Designing a nanobody against a YD repeat-containing protein

A negatively charged aspartate stands out on one strand of this site, just ahead of a greasy run of methionine, leucine, valine and methionine. The target is a YD repeat-containing protein from Prevotellaceae, possibly a single domain of it, and the binder is a nanobody. All structures and outcomes here are computed, and none is measured.

Target sequence: MSTIITTATIMAMYLNAAGSANSQYAYNADIENGQVNTMYVMNKSGNSLSGKLKYSYTYDAAGRLTAKTASRYNSLTGKYVPAFRLDFSYTADGYAVERCTWNSRNKSFNRPDSRTEYRHEMSNVMAVTNYEWSDAEGKMLTVDNMLVMTQTNEYLLAGQL

Starting nanobody: DVQLVESGGGVVQPGGSLRLSCVASGYAVSLLIVGWYRQAPGKEREKVAHIFFDGSTSYADSAKGRFTISRDESKNTVYLQMNSLRPEDTAAYYCRAFNPDEHRIYWGQGTLVTVSS

Predicted starting complex, target first:
Amino acid sequence: MSTIITTATIMAMYLNAAGSANSQYAYNADIENGQVNTMYVMNKSGNSLSGKLKYSYTYDAAGRLTAKTASRYNSLTGKYVPAFRLDFSYTADGYAVERCTWNSRNKSFNRPDSRTEYRHEMSNVMAVTNYEWSDAEGKMLTVDNMLVMTQTNEYLLAGQL
Amino acid sequence: DVQLVESGGGVVQPGGSLRLSCVASGYAVSLLIVGWYRQAPGKEREKVAHIFFDGSTSYADSAKGRFTISRDESKNTVYLQMNSLRPEDTAAYYCRAFNPDEHRIYWGQGTLVTVSS
Repeated sequence: MSTIITTATIMAMYLNAAGSANSQYAYNADIENGQVNTMYVMNKSGNSLSGKLKYSYTYDAAGRLTAKTASRYNSLTGKYVPAFRLDFSYTADGYAVERCTWNSRNKSFNRPDSRTEYRHEMSNVMAVTNYEWSDAEGKMLTVDNMLVMTQTNEYLLAGQL
Repeated sequence: DVQLVESGGGVVQPGGSLRLSCVASGYAVSLLIVGWYRQAPGKEREKVAHIFFDGSTSYADSAKGRFTISRDESKNTVYLQMNSLRPEDTAAYYCRAFNPDEHRIYWGQGTLVTVSS
């Protein structure tokens, strides 16, 4: 079984979030040619909405999510500033996500500082392994392992985004 | 950007019960993988329980049958109900959240549970 992340996966996540009673956040998707290009996350404050986060998505030719870039709203400038990027790679039994933080001085993303691997163990069980970069060791080191048990893989995939 | 605040710790006699609370802010708790960890003096931190965004749960062997993790989305809060407490449950209890959207781990400040006769 292979796991891929598509626009359908992303939209399912937001439908779940939008369905939550008394949610503190609002979500607005910019969809272009059947694909989610951007997702805005906004704070609810009284009767108004204010900017919080913008997620920008890229896909390969097969429609698989390859990158997700997060930008934070700066209320003083009215602009979104990059914060981090998640890079997705796919394997026969799962996928991996690497996190790169934004370097505002260099105007570029740093090398990955963490990696998370998701591997199917059974139809309702996914193994999740977290790694963090160690400057002392000069490599990624395992910092956590867990098994995620769900009734369906769609819930796991949606929550992973 | 997620903040976690634990409460509900205290001193209790063996066989007693406590309910711990972990209030999250900055992100919807239904989009997090939330867990309780504990660390007794001189011991390594150990997993106690997790609740996942879909409501499914996982427990350490030492907690099964006695502890229940649950979530109240309207209060953005995760609970750990601890029953039939034993002296070996004495520890600092920490709330931990994994945010898959950010790929970040957040920890609370901890709340102390003491079980003594």

Residues are numbered sequentially along each chain, without an antibody numbering scheme. In the starting model, the nanobody's R96 forms a salt bridge with that aspartate, target D144. Its CDR2 loop lies along the greasy run, while CDR3 reaches across the strands carrying target F84, R99 and Y118. Each step makes substitutions in the running best, initially the starting nanobody, and is compared with it.

Step 1. D54P replaces a CDR2 aspartate that only grazes target M149, T150 and Q151. The substitution is predicted to be harmless, and the running best stays. Proline brushes target Y155, and the binder's F53 gains contact with target N16. The aspartate probably contributes little that could be lost.

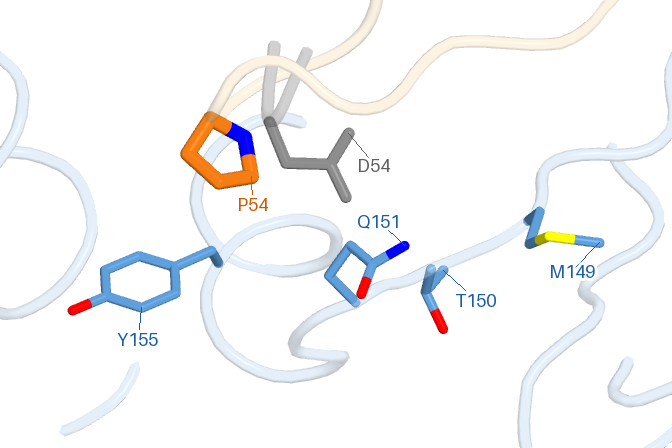
D54P near target M149, T150, Q151 and Y155, with the old side chain gray, the new one orange and target residues blue. In every panel, a dashed line is a polar contact in that particular model; the text counts only contacts that most of the models share.

Step 2. S30Y enlarges a CDR1 serine that has no steady contact with the target. The variant ranks about level and is not kept. Tyrosine finds no partner either. The pose shifts, pairing binder E102 with target R72 and setting binder I105 against target N130, with no evident net benefit.

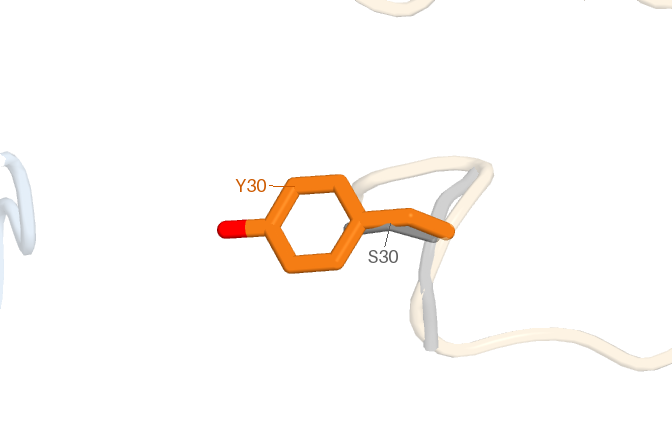
S30Y, with the old binder laid onto the new pose and no target residue close enough to draw.

Step 3. D54P returns alongside S56K and E102R. In CDR2, D54 grazes the target and S56 hydrogen-bonds to the backbone of target M149; in CDR3, E102 rests on target F84 and bonds through its backbone to target R99. The trio ranks worse, and its placement is uncertain. An arginine near target R72 and R99 may be repelled, but the loss of the serine could also matter.

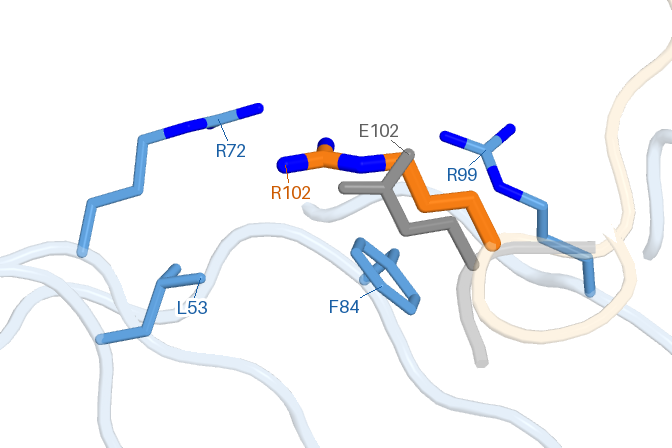
E102R with target L53, R72, F84 and R99.

Step 4. G26F, D54K and D101E alter all three loops. G26 skims target Y25, D54 lies loosely by target M149 to Q151, and D101 forms a salt bridge with target K68. Together they are expected to reduce affinity. No reliable pose emerges, so the cause cannot be traced to any one substitution.

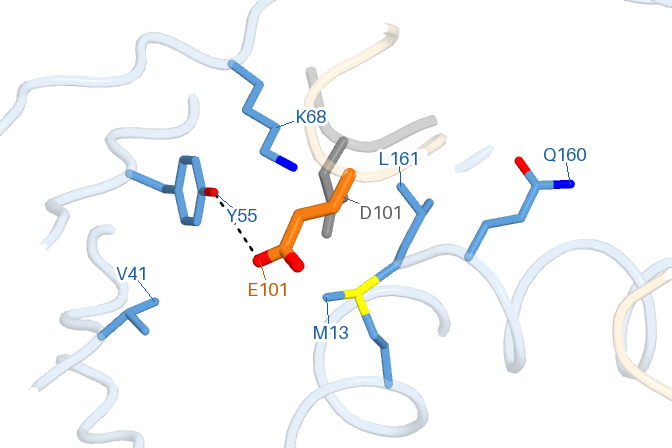
D101E with target residues including Y55, K68, Q160 and L161.

Step 5. F52N trades a CDR2 ring lying against target V148 for a small amide. The ranking is essentially unchanged, and F52 stays. Asparagine still meets target V148, which suggests that this contact does not need an aromatic ring in the starting design.

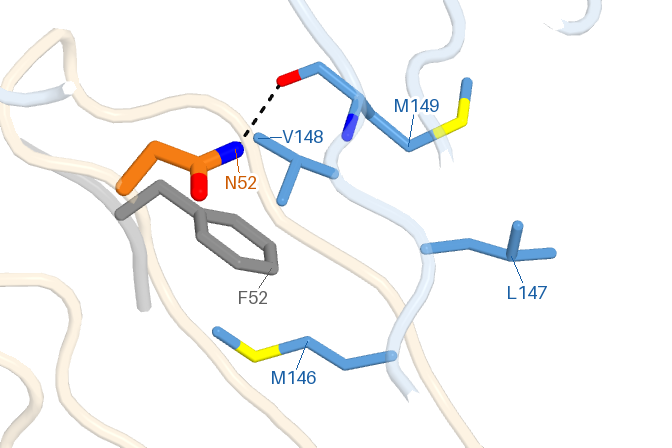
F52N beside target M146, L147, V148 and M149.

Step 6. F52I, S56A and F98Y come together. F52 contacts target V148, S56 bonds to the target M149 backbone, and F98 in CDR3 lightly touches target T116, Y118 and N130. This combination is predicted to be harmful, and it yields no dependable pose. Alanine cannot make the serine's side-chain hydrogen bond, which is one possible cause among the three changes.

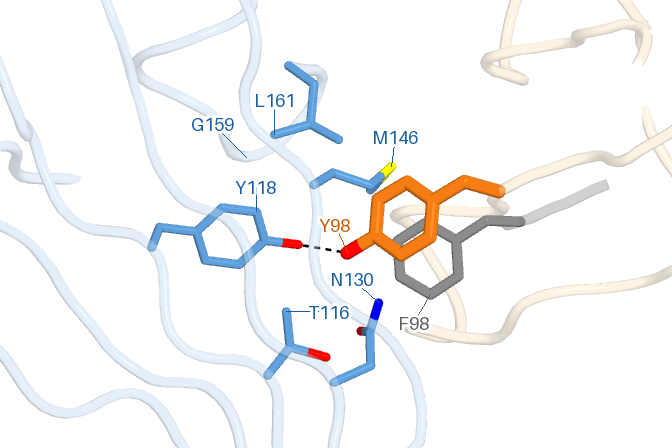
F98Y with target residues including T116, Y118, N130 and M146.

Step 7. H103A trims a CDR3 histidine that nestles against target L86, V97, R99, T116 and Y118 and hydrogen-bonds to that tyrosine. The variant ranks better and becomes the running best. Alanine touches target R99, and its backbone bonds to target S114. The pose shifts, bringing binder H50 against target M146, binder R96 against target D144 and binder F98 against target T116. The histidine, however well connected, may have been propping the nanobody away from a better overall fit.

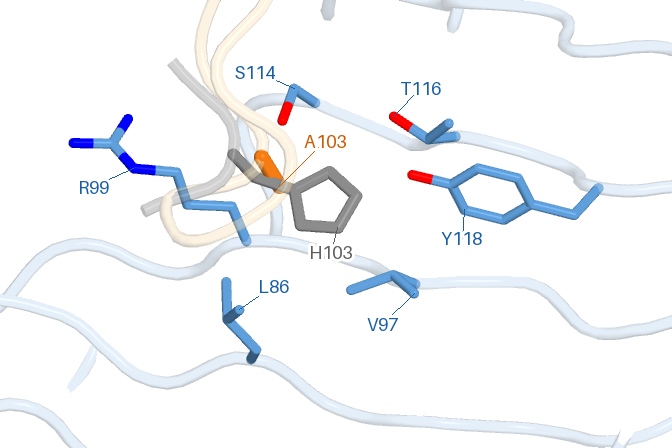
H103A with target L86, V97, R99, S114, T116 and Y118.

Step 8. I33Y puts a tyrosine in CDR1 where isoleucine leans on target M146. The design ranks lower, so isoleucine stays. Tyrosine loses that packing and only brushes target Y118, L157 and G159. Binder G26, Y27 and L31 gain contacts with target Y25, Y55 and M13, respectively, but these apparently do not compensate. A polar hydroxyl may be awkward on this greasy patch.

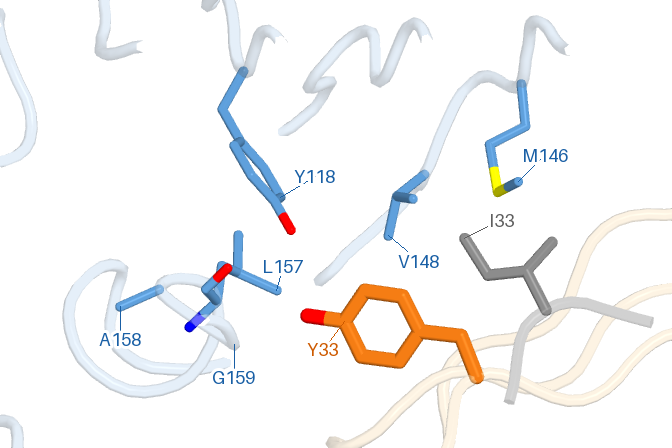
I33Y with target residues including Y118, M146, L157 and G159.

Step 9. I33F, F53S and D54N change residues that respectively rest on target M146, rest on target L156, and graze the target's M149 to N153 stretch. The set is expected to enhance affinity greatly and becomes the running best. F33 spreads over target V128, M146 and L156, while S53 only just reaches that leucine. N54 hydrogen-bonds to the target M149 backbone and to target E154, also packing against the latter, and binder F52 gains target L147. A ring without a hydroxyl plausibly suits the hydrophobic patch, and a neutral amide can approach a glutamate that would repel aspartate. This step alone cannot divide the credit.

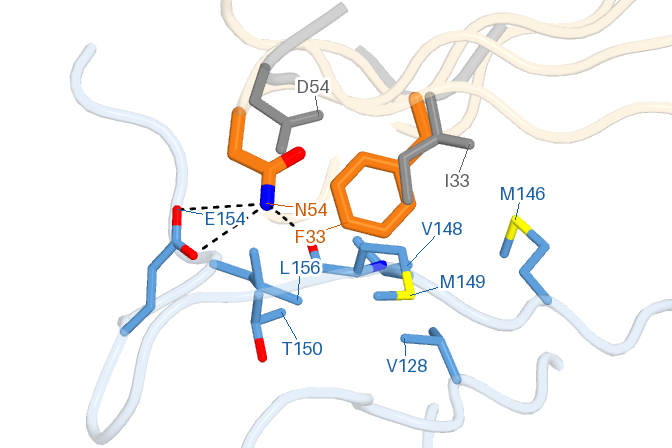
D54N and I33F with target residues including V128, M146, M149, E154 and L156.

Step 10. Y27N shortens a CDR1 tyrosine that now lies against target Q160 and hydrogen-bonds to its backbone. The variant ranks far worse. Asparagine makes no steady contact; binder L31 also loses target Q160, and binder R96 loses its hydrogen bond to target N130. The tyrosine's reach seems to secure this edge of the interface.

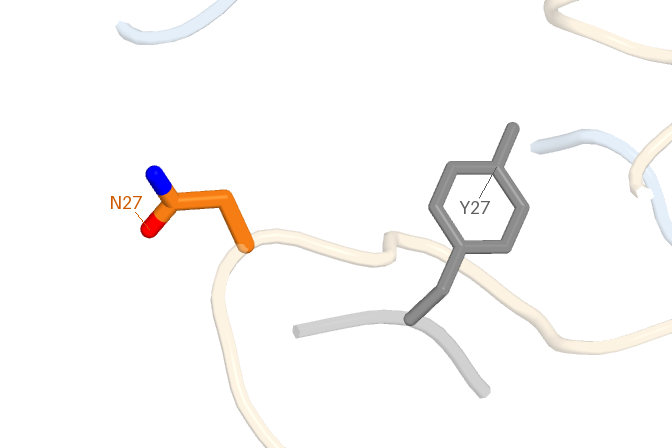
Y27N, with the old binder laid onto the new pose and no target residue near enough to show.

Step 11. A103P replaces the alanine whose backbone bonds to target S114. Proline is predicted to be very harmful, leaving no trustworthy pose. It lacks a backbone NH and restricts the loop's shape, and either property could disrupt that bond.

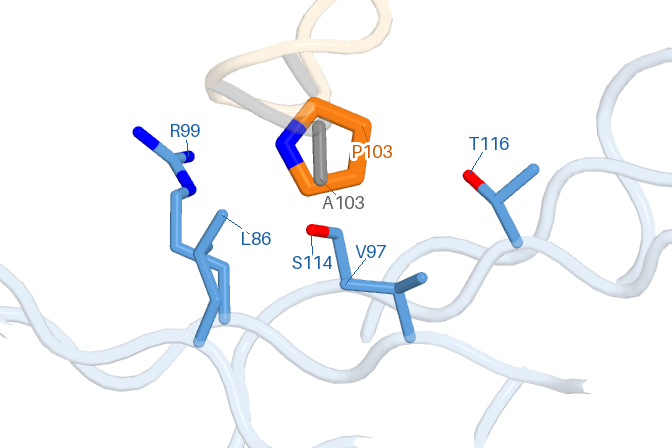
A103P with target L86, V97, R99, S114 and T116.

Step 12. F98H, D101F and R104D all fall in CDR3. F98 sits on target T116 and N130, D101 now only skims target residues including K68 and F84, and R104 lies against target R99 despite their like charges. The result ranks much lower, without a well-defined pose. Reversing the charge at 104 looks attractive on paper, but any benefit is hidden within the combination.

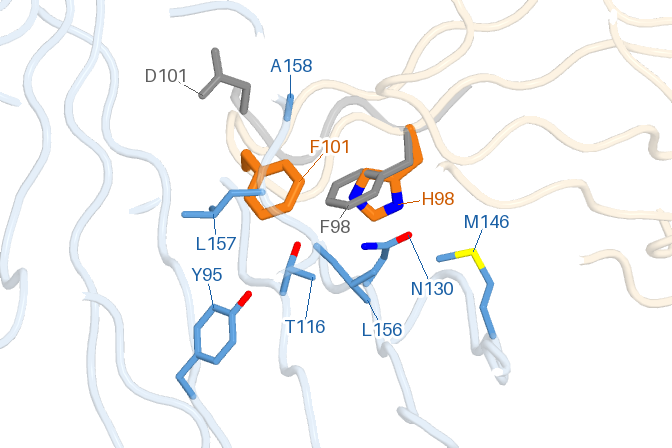
D101F and F98H, laid onto the earlier design's pose, with target residues including T116, N130, M146 and L157.

Step 13. F52W, R96N and A103N are made at once. F52 covers target M146, L147 and V148; R96 bridges to target D144 and bonds to target N130; A103 holds its backbone bond to target S114. A large reduction in affinity is expected, and the model cannot place the binder with confidence. Losing the salt bridge is a plausible cause, as is crowding at 52 or 103.

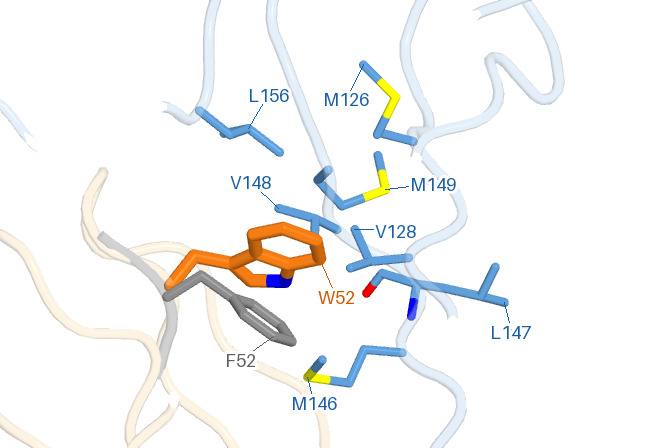
F52W, laid onto the earlier design's pose, with target residues including M146, L147, V148 and L156.

Step 14. V34I, P100A and A103S look conservative. V34 in CDR1 has no steady target contact, P100 in CDR3 brushes target L86, Y118, L156 and L157, and A103 bonds to target S114. The variant ranks far lower. I34 remains out of contact and A100 stays marginal, while S103 meets target L86 and bonds to target T116 instead of S114. Binder H50 loses target M146, binder F52 loses target L147, and binder N54 loses its bond to target E154. Small changes may thus unsettle CDR2 from a distance.

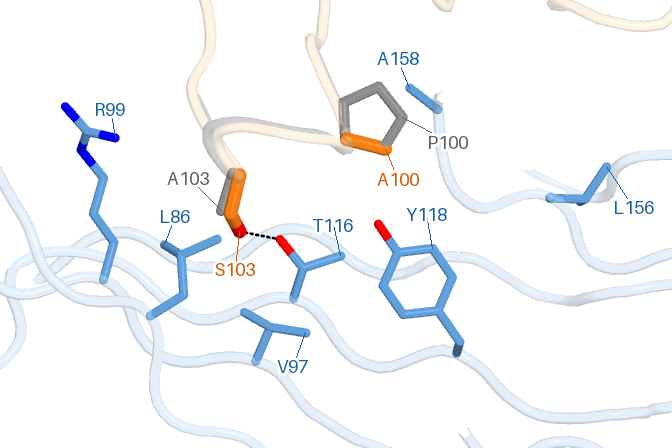
A103S and P100A with target residues including L86, R99, T116 and Y118.

Step 15. F33V, F52E and I105L replace the ring on target V128, M146 and L156, the ring on target M146 to V148, and a CDR3 isoleucine on target N130. They are predicted to be strongly harmful. V33 keeps only target M146, E52 touches target V148 and bonds to the M149 backbone, and L105 retains target N130. Binder L31 and F98 gain target L161 and M146, respectively, but binder H50 loses that methionine and framework K47 releases target D144 and N145. Thinner coverage of the greasy patch is a likely contributor.

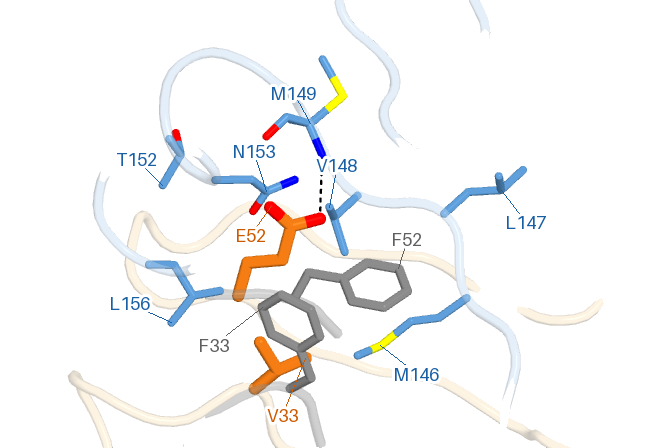
F52E and F33V with target residues including M146, L147, V148, M149 and L156.

Step 16. G26L, L31H and E102Y span CDR1 and CDR3. G26 grazes target Q160, L31 lies on target G159 and Q160, and E102 contacts target F84 and R99. The design ranks much worse, and its position on the target is unresolved. The contacts cannot say which substitution is responsible.

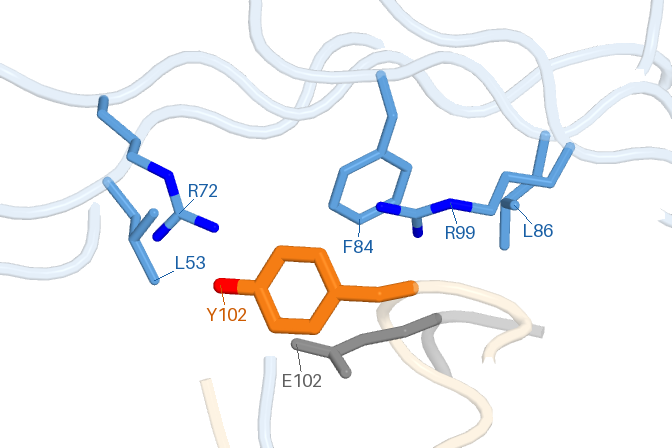
E102Y, laid onto the earlier design's pose, with target L53, R72, F84, L86 and R99.

Step 17. N54G removes the side chain at a position that bonds to the target M149 backbone and to target E154. Glycine is expected to reduce affinity. It makes no steady contact, and binder F52 slips off target L147. This single substitution supports a real contribution from the asparagine, perhaps by steadying CDR2 along the strand.

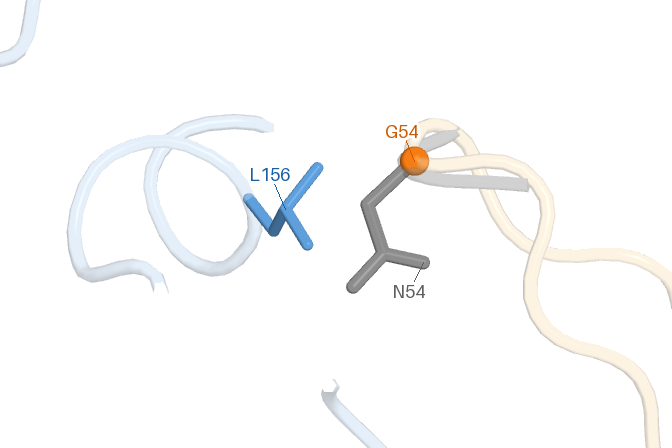
N54G, with the old binder laid onto the new pose and target L156 drawn.

The best design overall comes from step 9 and carries I33F, F53S, D54N and H103A. It ranks far better than the start, and its interface is modelled with confidence.

Final nanobody: DVQLVESGGGVVQPGGSLRLSCVASGYAVSLLFVGWYRQAPGKEREKVAHIFSNGSTSYADSAKGRFTISRDESKNTVYLQMNSLRPEDTAAYYCRAFNPDEARIYWGQGTLVTVSS

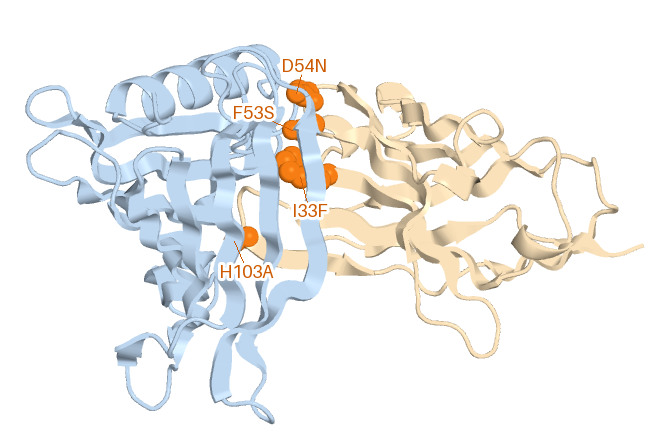
The whole final complex, with the target pale blue, the binder pale orange and the side chains that differ from the start as orange spheres.

The predictions favor a binder that covers the target's hydrophobic patch at V128, M146 to V148 and L156. Binder F33 and F52 do this, helped by H50. Tyrosine at 33 ranks lower, whereas asparagine at 52 is tolerated in the starting design, so the need for a ring there is less certain. At the patch's edge, a neutral amide at binder position 54 and a serine at 56 supply hydrogen bonds to the target M149 backbone, with the amide also engaging target E154.

Target D144 is met by positive and hydrogen-bonding side chains: R96 from CDR3, and K47 and Y37 from the framework. Target Q160 appears to want the long aromatic reach of binder Y27, supported by L31. In CDR3, the favored residue at 103 is alanine, with its backbone free to bond to target S114, while binder F98, E102 and I105 contact target T116, F84 and N130, respectively. The clearest things to avoid are proline or histidine at 103, asparagine at 27, tyrosine at 33 and glycine at 54. Substitutions seen only in combination remain individually untested.